A tyrosine on a loop, flanked by a histidine and an aspartate, marks this site on 2-amino-4-hydroxy-6-hydroxymethyldihydropteridine pyrophosphokinase, a folate biosynthesis enzyme of Haemophilus influenzae. A 64-residue minibinder is modelled against it. All structures and binding effects described here are computed predictions, not laboratory measurements.

Target sequence: MITAYIALGSNLNTPVEQLHAALKAISQLSNTHLVTTSSFYKSKPLGPQDQPDYVNAVAKIETELSPLKLLDELQRIENEQGRVRLRRWGERTLDLDILLYGNEIIQNERLTIPHYDMHNREFVIVPLFEIASDLVLPNSQIITELVKQFADHKMIKLNP

Starting binder: RIVDVFMRDRKLFVRDENGNEYEVATVSEYKKFRKEVAGNPLLVEDLYQGFRELQRVRYERALQ

Predicted structure:
Amino acid sequence: MITAYIALGSNLNTPVEQLHAALKAISQLSNTHLVTTSSFYKSKPLGPQDQPDYVNAVAKIETELSPLKLLDELQRIENEQGRVRLRRWGERTLDLDILLYGNEIIQNERLTIPHYDMHNREFVIVPLFEIASDLVLPNSQIITELVKQFADHKMIKLNP
Amino acid sequence: RIVDVFMRDRKLFVRDENGNEYEVATVSEYKKFRKEVAGNPLLVEDLYQGFRELQRVRYERALQ
């Protein structure tokens, strides 16, 4: 079993229900156990304000799936919940991203671990800190230091 | 200055204010342009989602 962290996000078709459905699907993957899920965090859309709010969370899993097989399964779940592109990149039913896979550093054309943009995204770092407050990334970055960049974030933690 | 992000022929590009286009194919290129657009939240999100879509396009080609 390898510990992995998955970022979840949705801003379309009842985002909270989309995240719950995705978490259920993840928990049903073969050779995979859902260990912990962060609170859900709501934030205002980037850009046109007539888009729905985003809802994000981070999940901790333990899995025997390889990194690329795990990616295949997550992309399948996204597709099954219906990917929708109402604006070029603006509205999505569900996005699932692998943040970390054990202590591995992976870089190929399909997958980069640690996730290549996670350190810039408060809706990833804040929920990750909630469930893994002592985490040290393979590149020696420390979650407690990363989260300080977002001390003044405006996200709203939703009711558990 | 980057003013647009777009997909053409299953490749990701950015365009500057002079009309020059640059392909974004690698994480290194993504990170370079990510810094260049950091002051514009719309372009930041466009670039991120575009690169995410590029990786999905590559996966679909690998299945063929």

That tyrosine is the target's Tyr116, and binder residues Tyr30, Tyr48 and Phe51 gather around it. The binder's second helix also points Arg52 at the target's Glu78, Asp95 and Asp97, while its first strand lies beside target Arg88 and Trp89. Each variant is compared with its parent, the best design so far.

Bearing V5I/Q49R, the binder is predicted to bind slightly more strongly. On the first strand, Ile5 keeps a backbone hydrogen bond to target Arg88 and, being larger than valine, also reaches Trp89. On the second helix, Arg49 rests against target Trp89 and Arg92 as glutamine did, despite sharing the latter's charge. The added nonpolar contact may explain the gain, and this variant becomes the parent.

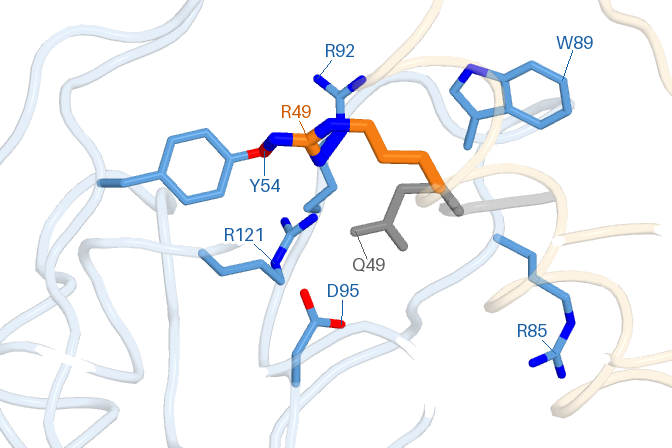
Q49R is shown near target Trp89 and Arg92, with the old side chain gray, the new one orange and target residues blue. Throughout, dashed lines are the polar contacts of just the one model drawn; a bond that most other predictions lack is treated as absent in the text.

When introduced into this parent, Y30F/Y48W/G50L greatly impairs predicted binding, leaving no reliable bound arrangement. The substitutions remove the hydroxyls through which binder Tyr30, on the first helix, and Tyr48, on the second, bond to target Asp117 and Asp97. They also add bulk where binder Gly50 grazes target Trp89. Any of these could be responsible.

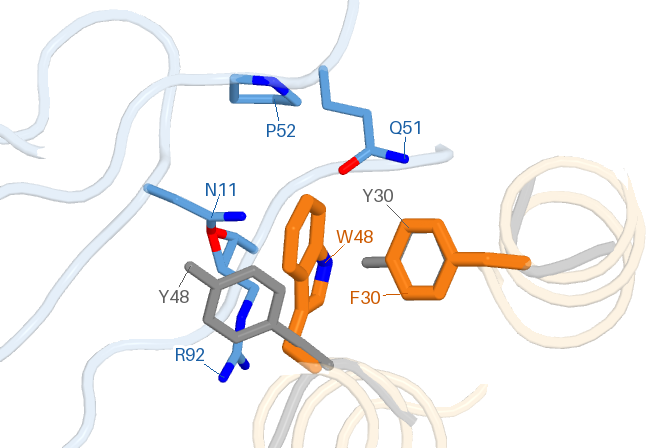
Y48W and Y30F are shown with target Asn11, Gln51, Pro52 and Arg92, the parent overlaid on the variant.

Versus the parent, K31I/Q55L/R58Q is expected to bind about equally well. Ile31, on the first helix, loses lysine's contact with target Tyr116. On the second, Leu55 still touches that ring but cannot hydrogen-bond to it, and Gln58 gives up a bond to the backbone of target Glu109. These contacts may be dispensable, or offset by a new salt bridge from binder Arg49 to target Glu91. The parent stays.

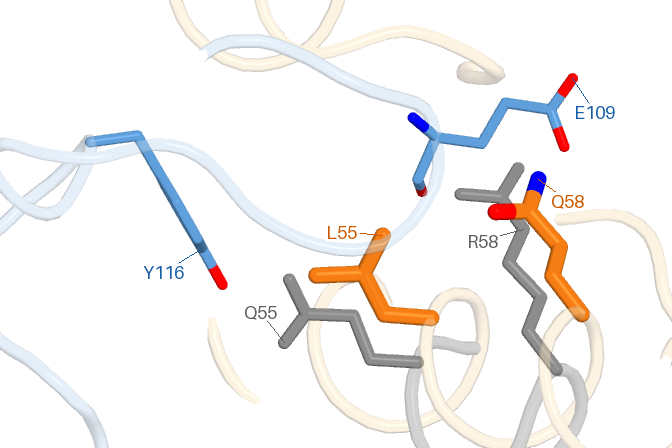
Q55L and R58Q are shown with target Glu109 and Tyr116.

For the I5Q/V27I variant, the modelled strength of binding shrinks. Binder Gln5 keeps isoleucine's contacts and adds a hydrogen bond to target Trp89, while Ile27, on the first helix, touches target Thr112 as well as Tyr116. These gains do not explain the decline. Losses elsewhere might: binder Arg49 leaves target Trp89, and binder Arg56 loses its salt bridge to Asp95.

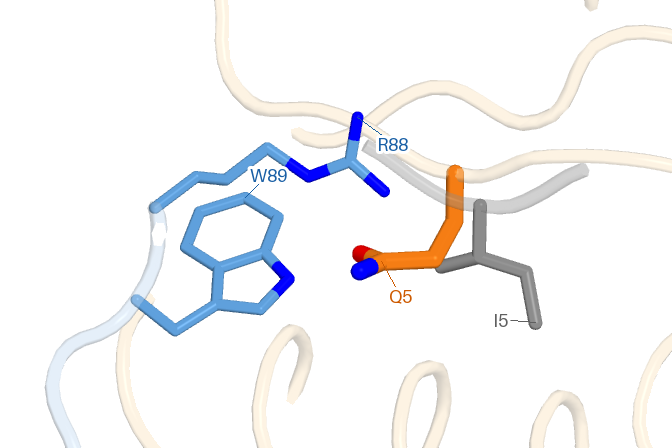
I5Q is shown with target Arg88 and Trp89.

Next is I5E/F51Q, which is predicted to bind far more weakly than the parent. Nonpolar side chains that lay against target Trp89 and Tyr116 both become polar, and no dependable complex emerges. Glutamate and glutamine are costly to strip of water, so they probably make poorer covers for these rings.

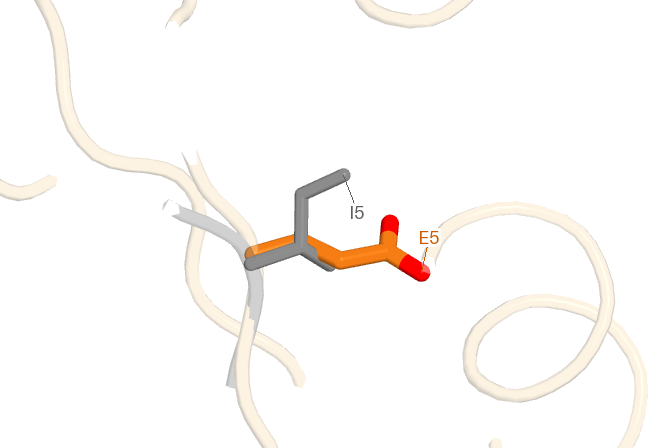
I5E is shown with the parent overlaid on the variant.

Here F51I/R52K is examined, and computed binding is sharply diminished, with the binder's placement uncertain. Branched isoleucine replaces the flat ring against target Tyr116. Lysine replaces an arginine that joins target Glu78, Asp95, Asp97 and the backbone of Leu96. Hydrophobicity and charge are preserved, which suggests that shape matters at one or both positions.

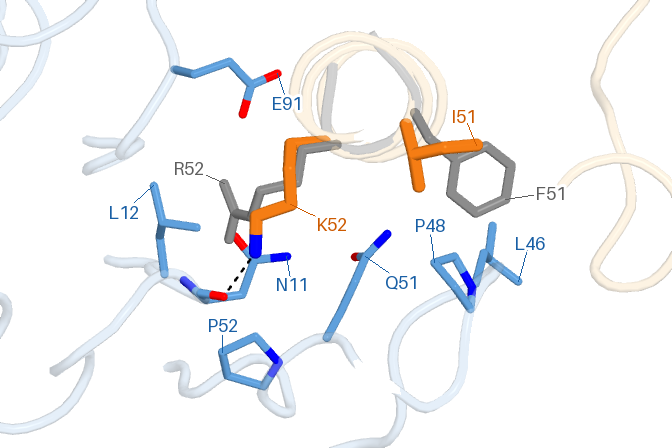
R52K and F51I are shown with target residues including Leu46, Pro48 and Glu91, the parent overlaid on the variant.

Bearing S28E/F51M, the binder is predicted to bind much more strongly. Glu28, on the first helix, brushes target Gln107, whereas serine had no steady partner. Binder Met51 takes over phenylalanine's contact with target Tyr116. Flexible, nonpolar methionine may fit there more easily, but the contacts hardly explain so large a gain, and neither substitution is tested alone. Both pass into the new parent.

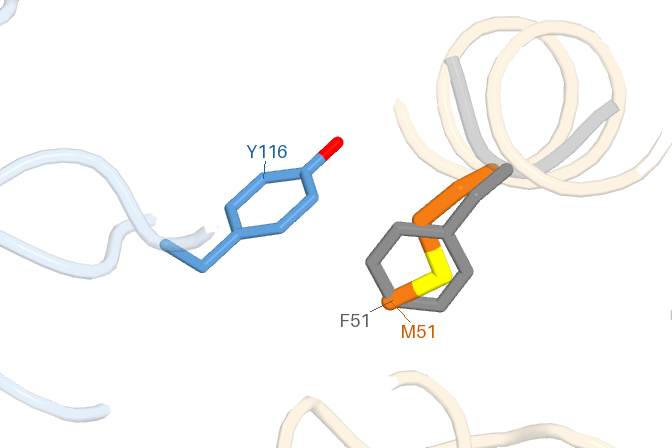
F51M is shown with target Tyr116.

Introducing M51D/Q55Y severely impairs predicted binding, and the binder finds no convincing position. Aspartate puts a charge where binder Met51 covered target Tyr116. Tyrosine adds a bulky ring one helical turn away, where binder Gln55 made a backbone hydrogen bond with target Gln75. Burial of charge and crowding are both plausible causes.

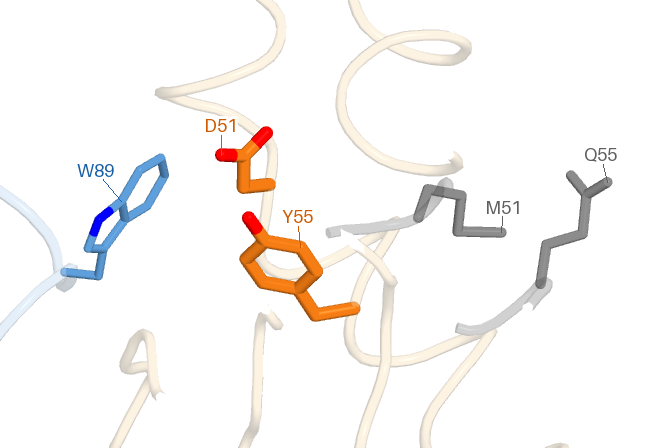
Q55Y and M51D are shown with target Trp89, the parent overlaid on the variant.

Against the parent, R52K/R56Q/Y59L is expected to bind far worse. Along the second helix, Lys52 retains arginine's salt bridges but no longer nestles against target Asp95. Binder Gln56 trades a like-charge approach to target Arg92 for a hydrogen bond, and binder Leu59 touches target Gln75 but loses Asp72. Keeping the charge pairs at position 52 appears insufficient when the surrounding fit changes.

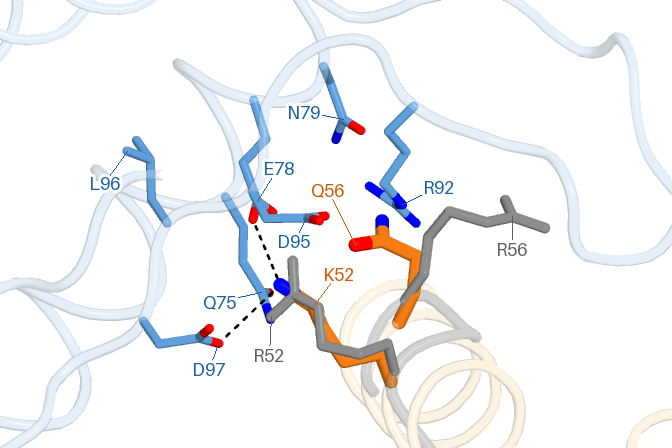
R52K and R56Q are shown with target Glu78, Arg92, Asp95 and Asp97.

For I5Y/Y48W, modelled binding strength falls steeply. Binder Tyr5 remains against target Arg88 and Trp89. Binder Trp48, however, touches only target Arg121, abandoning tyrosine's contacts with His115, Tyr116 and Asp117. The larger ring probably fits this loop poorly, consistent with the earlier variant containing Y48W.

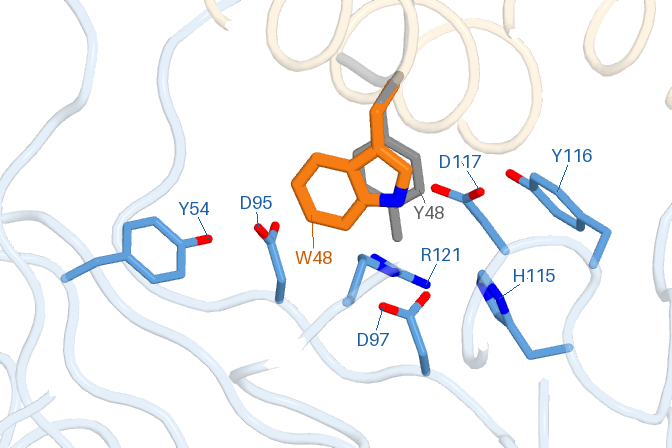
Y48W is shown with target His115, Tyr116, Asp117 and Arg121.

The R52L/Y59E variant is computed to bind far more weakly than the parent, with no trustworthy docking. Leucine cannot form the salt bridges of binder Arg52, and glutamate brings negative charge to where binder Tyr59 lay on target Asp72 and Gln75. Both seem ill suited to an acidic surface.

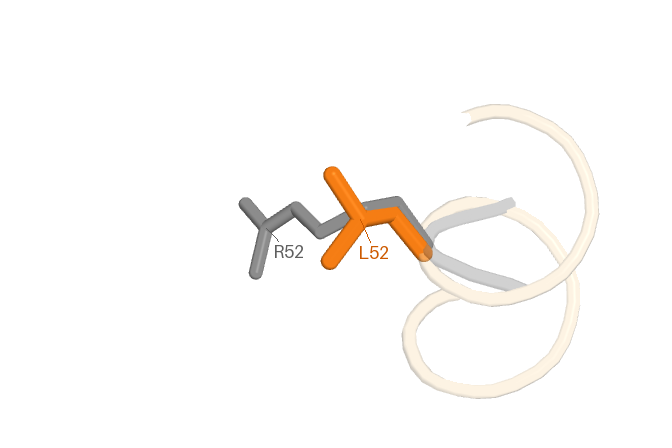
R52L is shown with the parent overlaid on the variant.

With D4R/R49Q/R52K, predicted binding is diminished. On the first strand, Arg4 turns a salt bridge with target Arg88 into a meeting of like charges. Binder Gln49 stays on target Trp89 but loses the hydrogen bond to Tyr54. Binder Lys52 gains backbone hydrogen bonds and still pairs with target Glu78 and Asp97, though no longer with Asp95. Poorer charge pairing may outweigh the additions.

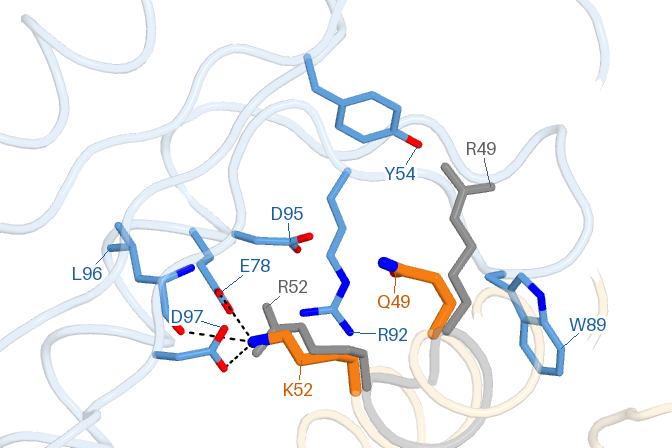
R52K and R49Q are shown with target Tyr54, Glu78, Trp89, Asp95 and Asp97.

Bearing D4E/A25S/Q55E, the binder is predicted to bind more strongly. Its Glu4 loses the salt bridge to target Arg88, and its loop residue Ser25, like alanine before, has no steady target contact. Binder Glu55 keeps the backbone bond with target Gln75 and adds a hydrogen bond to Tyr116, despite lying near negative Asp97. That new bond may help, although its effect is not isolated. This variant becomes the parent.

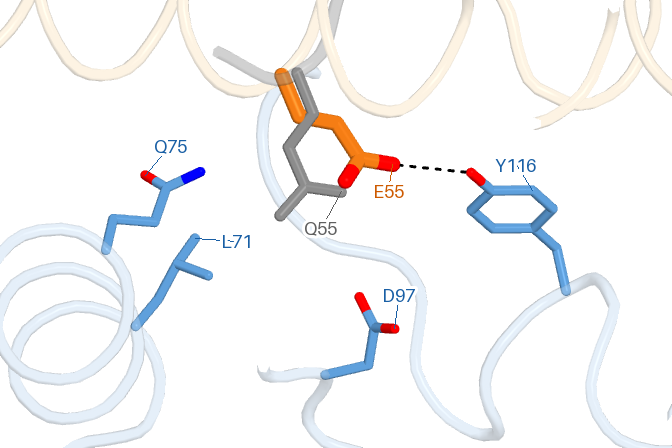
Q55E is shown with target Leu71, Gln75, Asp97 and Tyr116.

Placed in the second helix, L42F/E45Y greatly impairs modelled binding. Phe42 keeps leucine's contact with target Gly47 but loses Leu46. Binder Tyr45 makes hydrogen bonds to target Gln51, Tyr54, Trp89 and Arg92, where glutamate only skimmed the surface. Meanwhile, binder Tyr48 loses its bonds to target Asp97 and His115, so new contacts may come at the expense of more valuable ones.

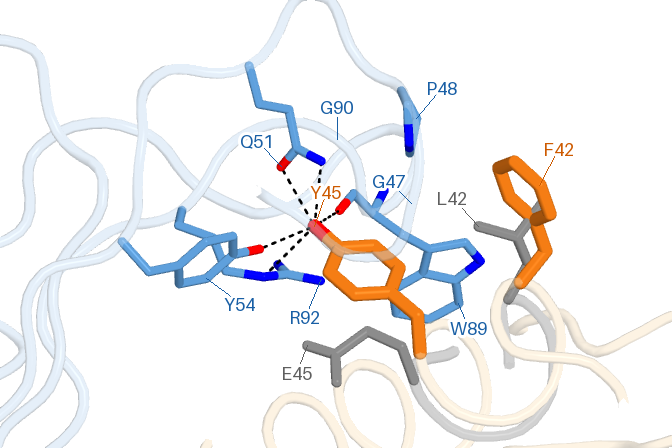
E45Y and L42F are shown with target Gly47, Gln51, Tyr54, Trp89 and Arg92.

Compared with the parent, E45W/M51Y is expected to bind far worse. Binder Trp45 settles against target Leu46 and Phe123, and binder Tyr51 meets Tyr116 more fully than methionine does. Yet binder Tyr48 again loses its bonds to target Asp97 and His115, suggesting that the added bulk displaces it.

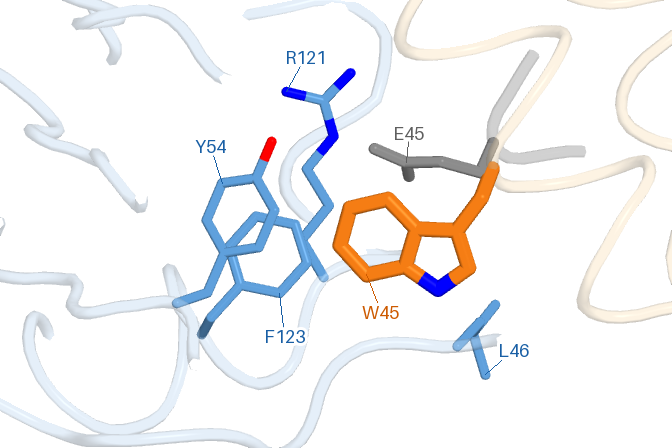
E45W is shown with target Leu46, Tyr54, Arg121 and Phe123.

Here V27T/M51T/R56H is examined, and predicted binding is greatly reduced, without a well-defined complex. Threonines bring polar groups to where binder Val27 and Met51 border target Tyr116. Histidine, shorter and mostly neutral, is unlikely to reproduce the salt bridges from binder Arg56 to target Glu78 and Asp95.

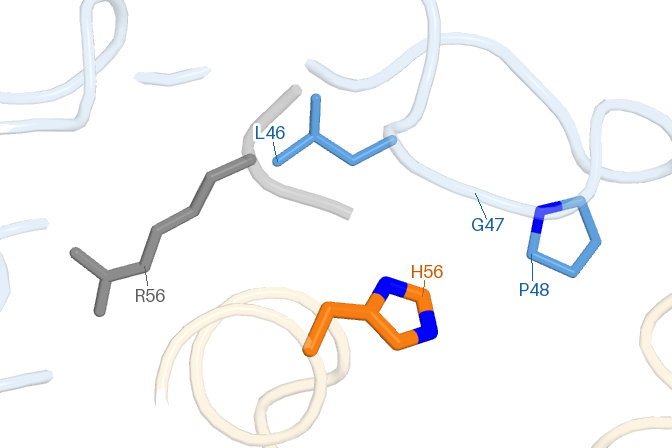
R56H is shown with target Leu46, Gly47 and Pro48, the parent overlaid on the variant.

The best design combines D4E/V5I/A25S/S28E/Q49R/F51M/Q55E and is predicted to bind far better than the start, with a confidently modelled interface.

Final binder: RIVEIFMRDRKLFVRDENGNEYEVSTVEEYKKFRKEVAGNPLLVEDLYRGMRELERVRYERALQ

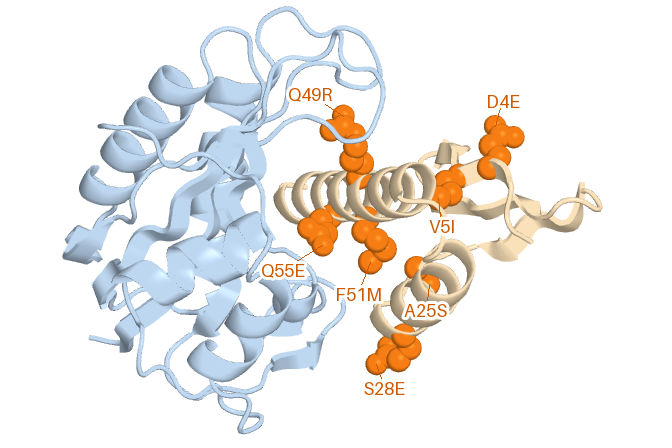
The whole final complex is shown with the target pale blue, the binder pale orange and side chains that differ from the start as orange spheres.

The predictions favor a binder that surrounds the target's Tyr116 loop and meets the neighboring acids with arginines, although combined substitutions make each single preference an inference. At the loop, they favor binder Tyr48 bonding to target Asp97 and His115, with binder Tyr30 and Arg34 engaging target Asp117. Beside the Tyr116 ring, they favor nonpolar side chains such as the binder's Val27 and Met51, and accept its Glu55 as a hydrogen-bond partner. At the acidic patch, they favor binder Arg52 and Arg56, with binder Tyr59 lying across target Asp72 and Gln75.

They disfavor variants with tryptophan at binder position 48, lysine or leucine at 52, polar or beta-branched residues at 51, or large aromatic rings at 45, even when those changes add contacts.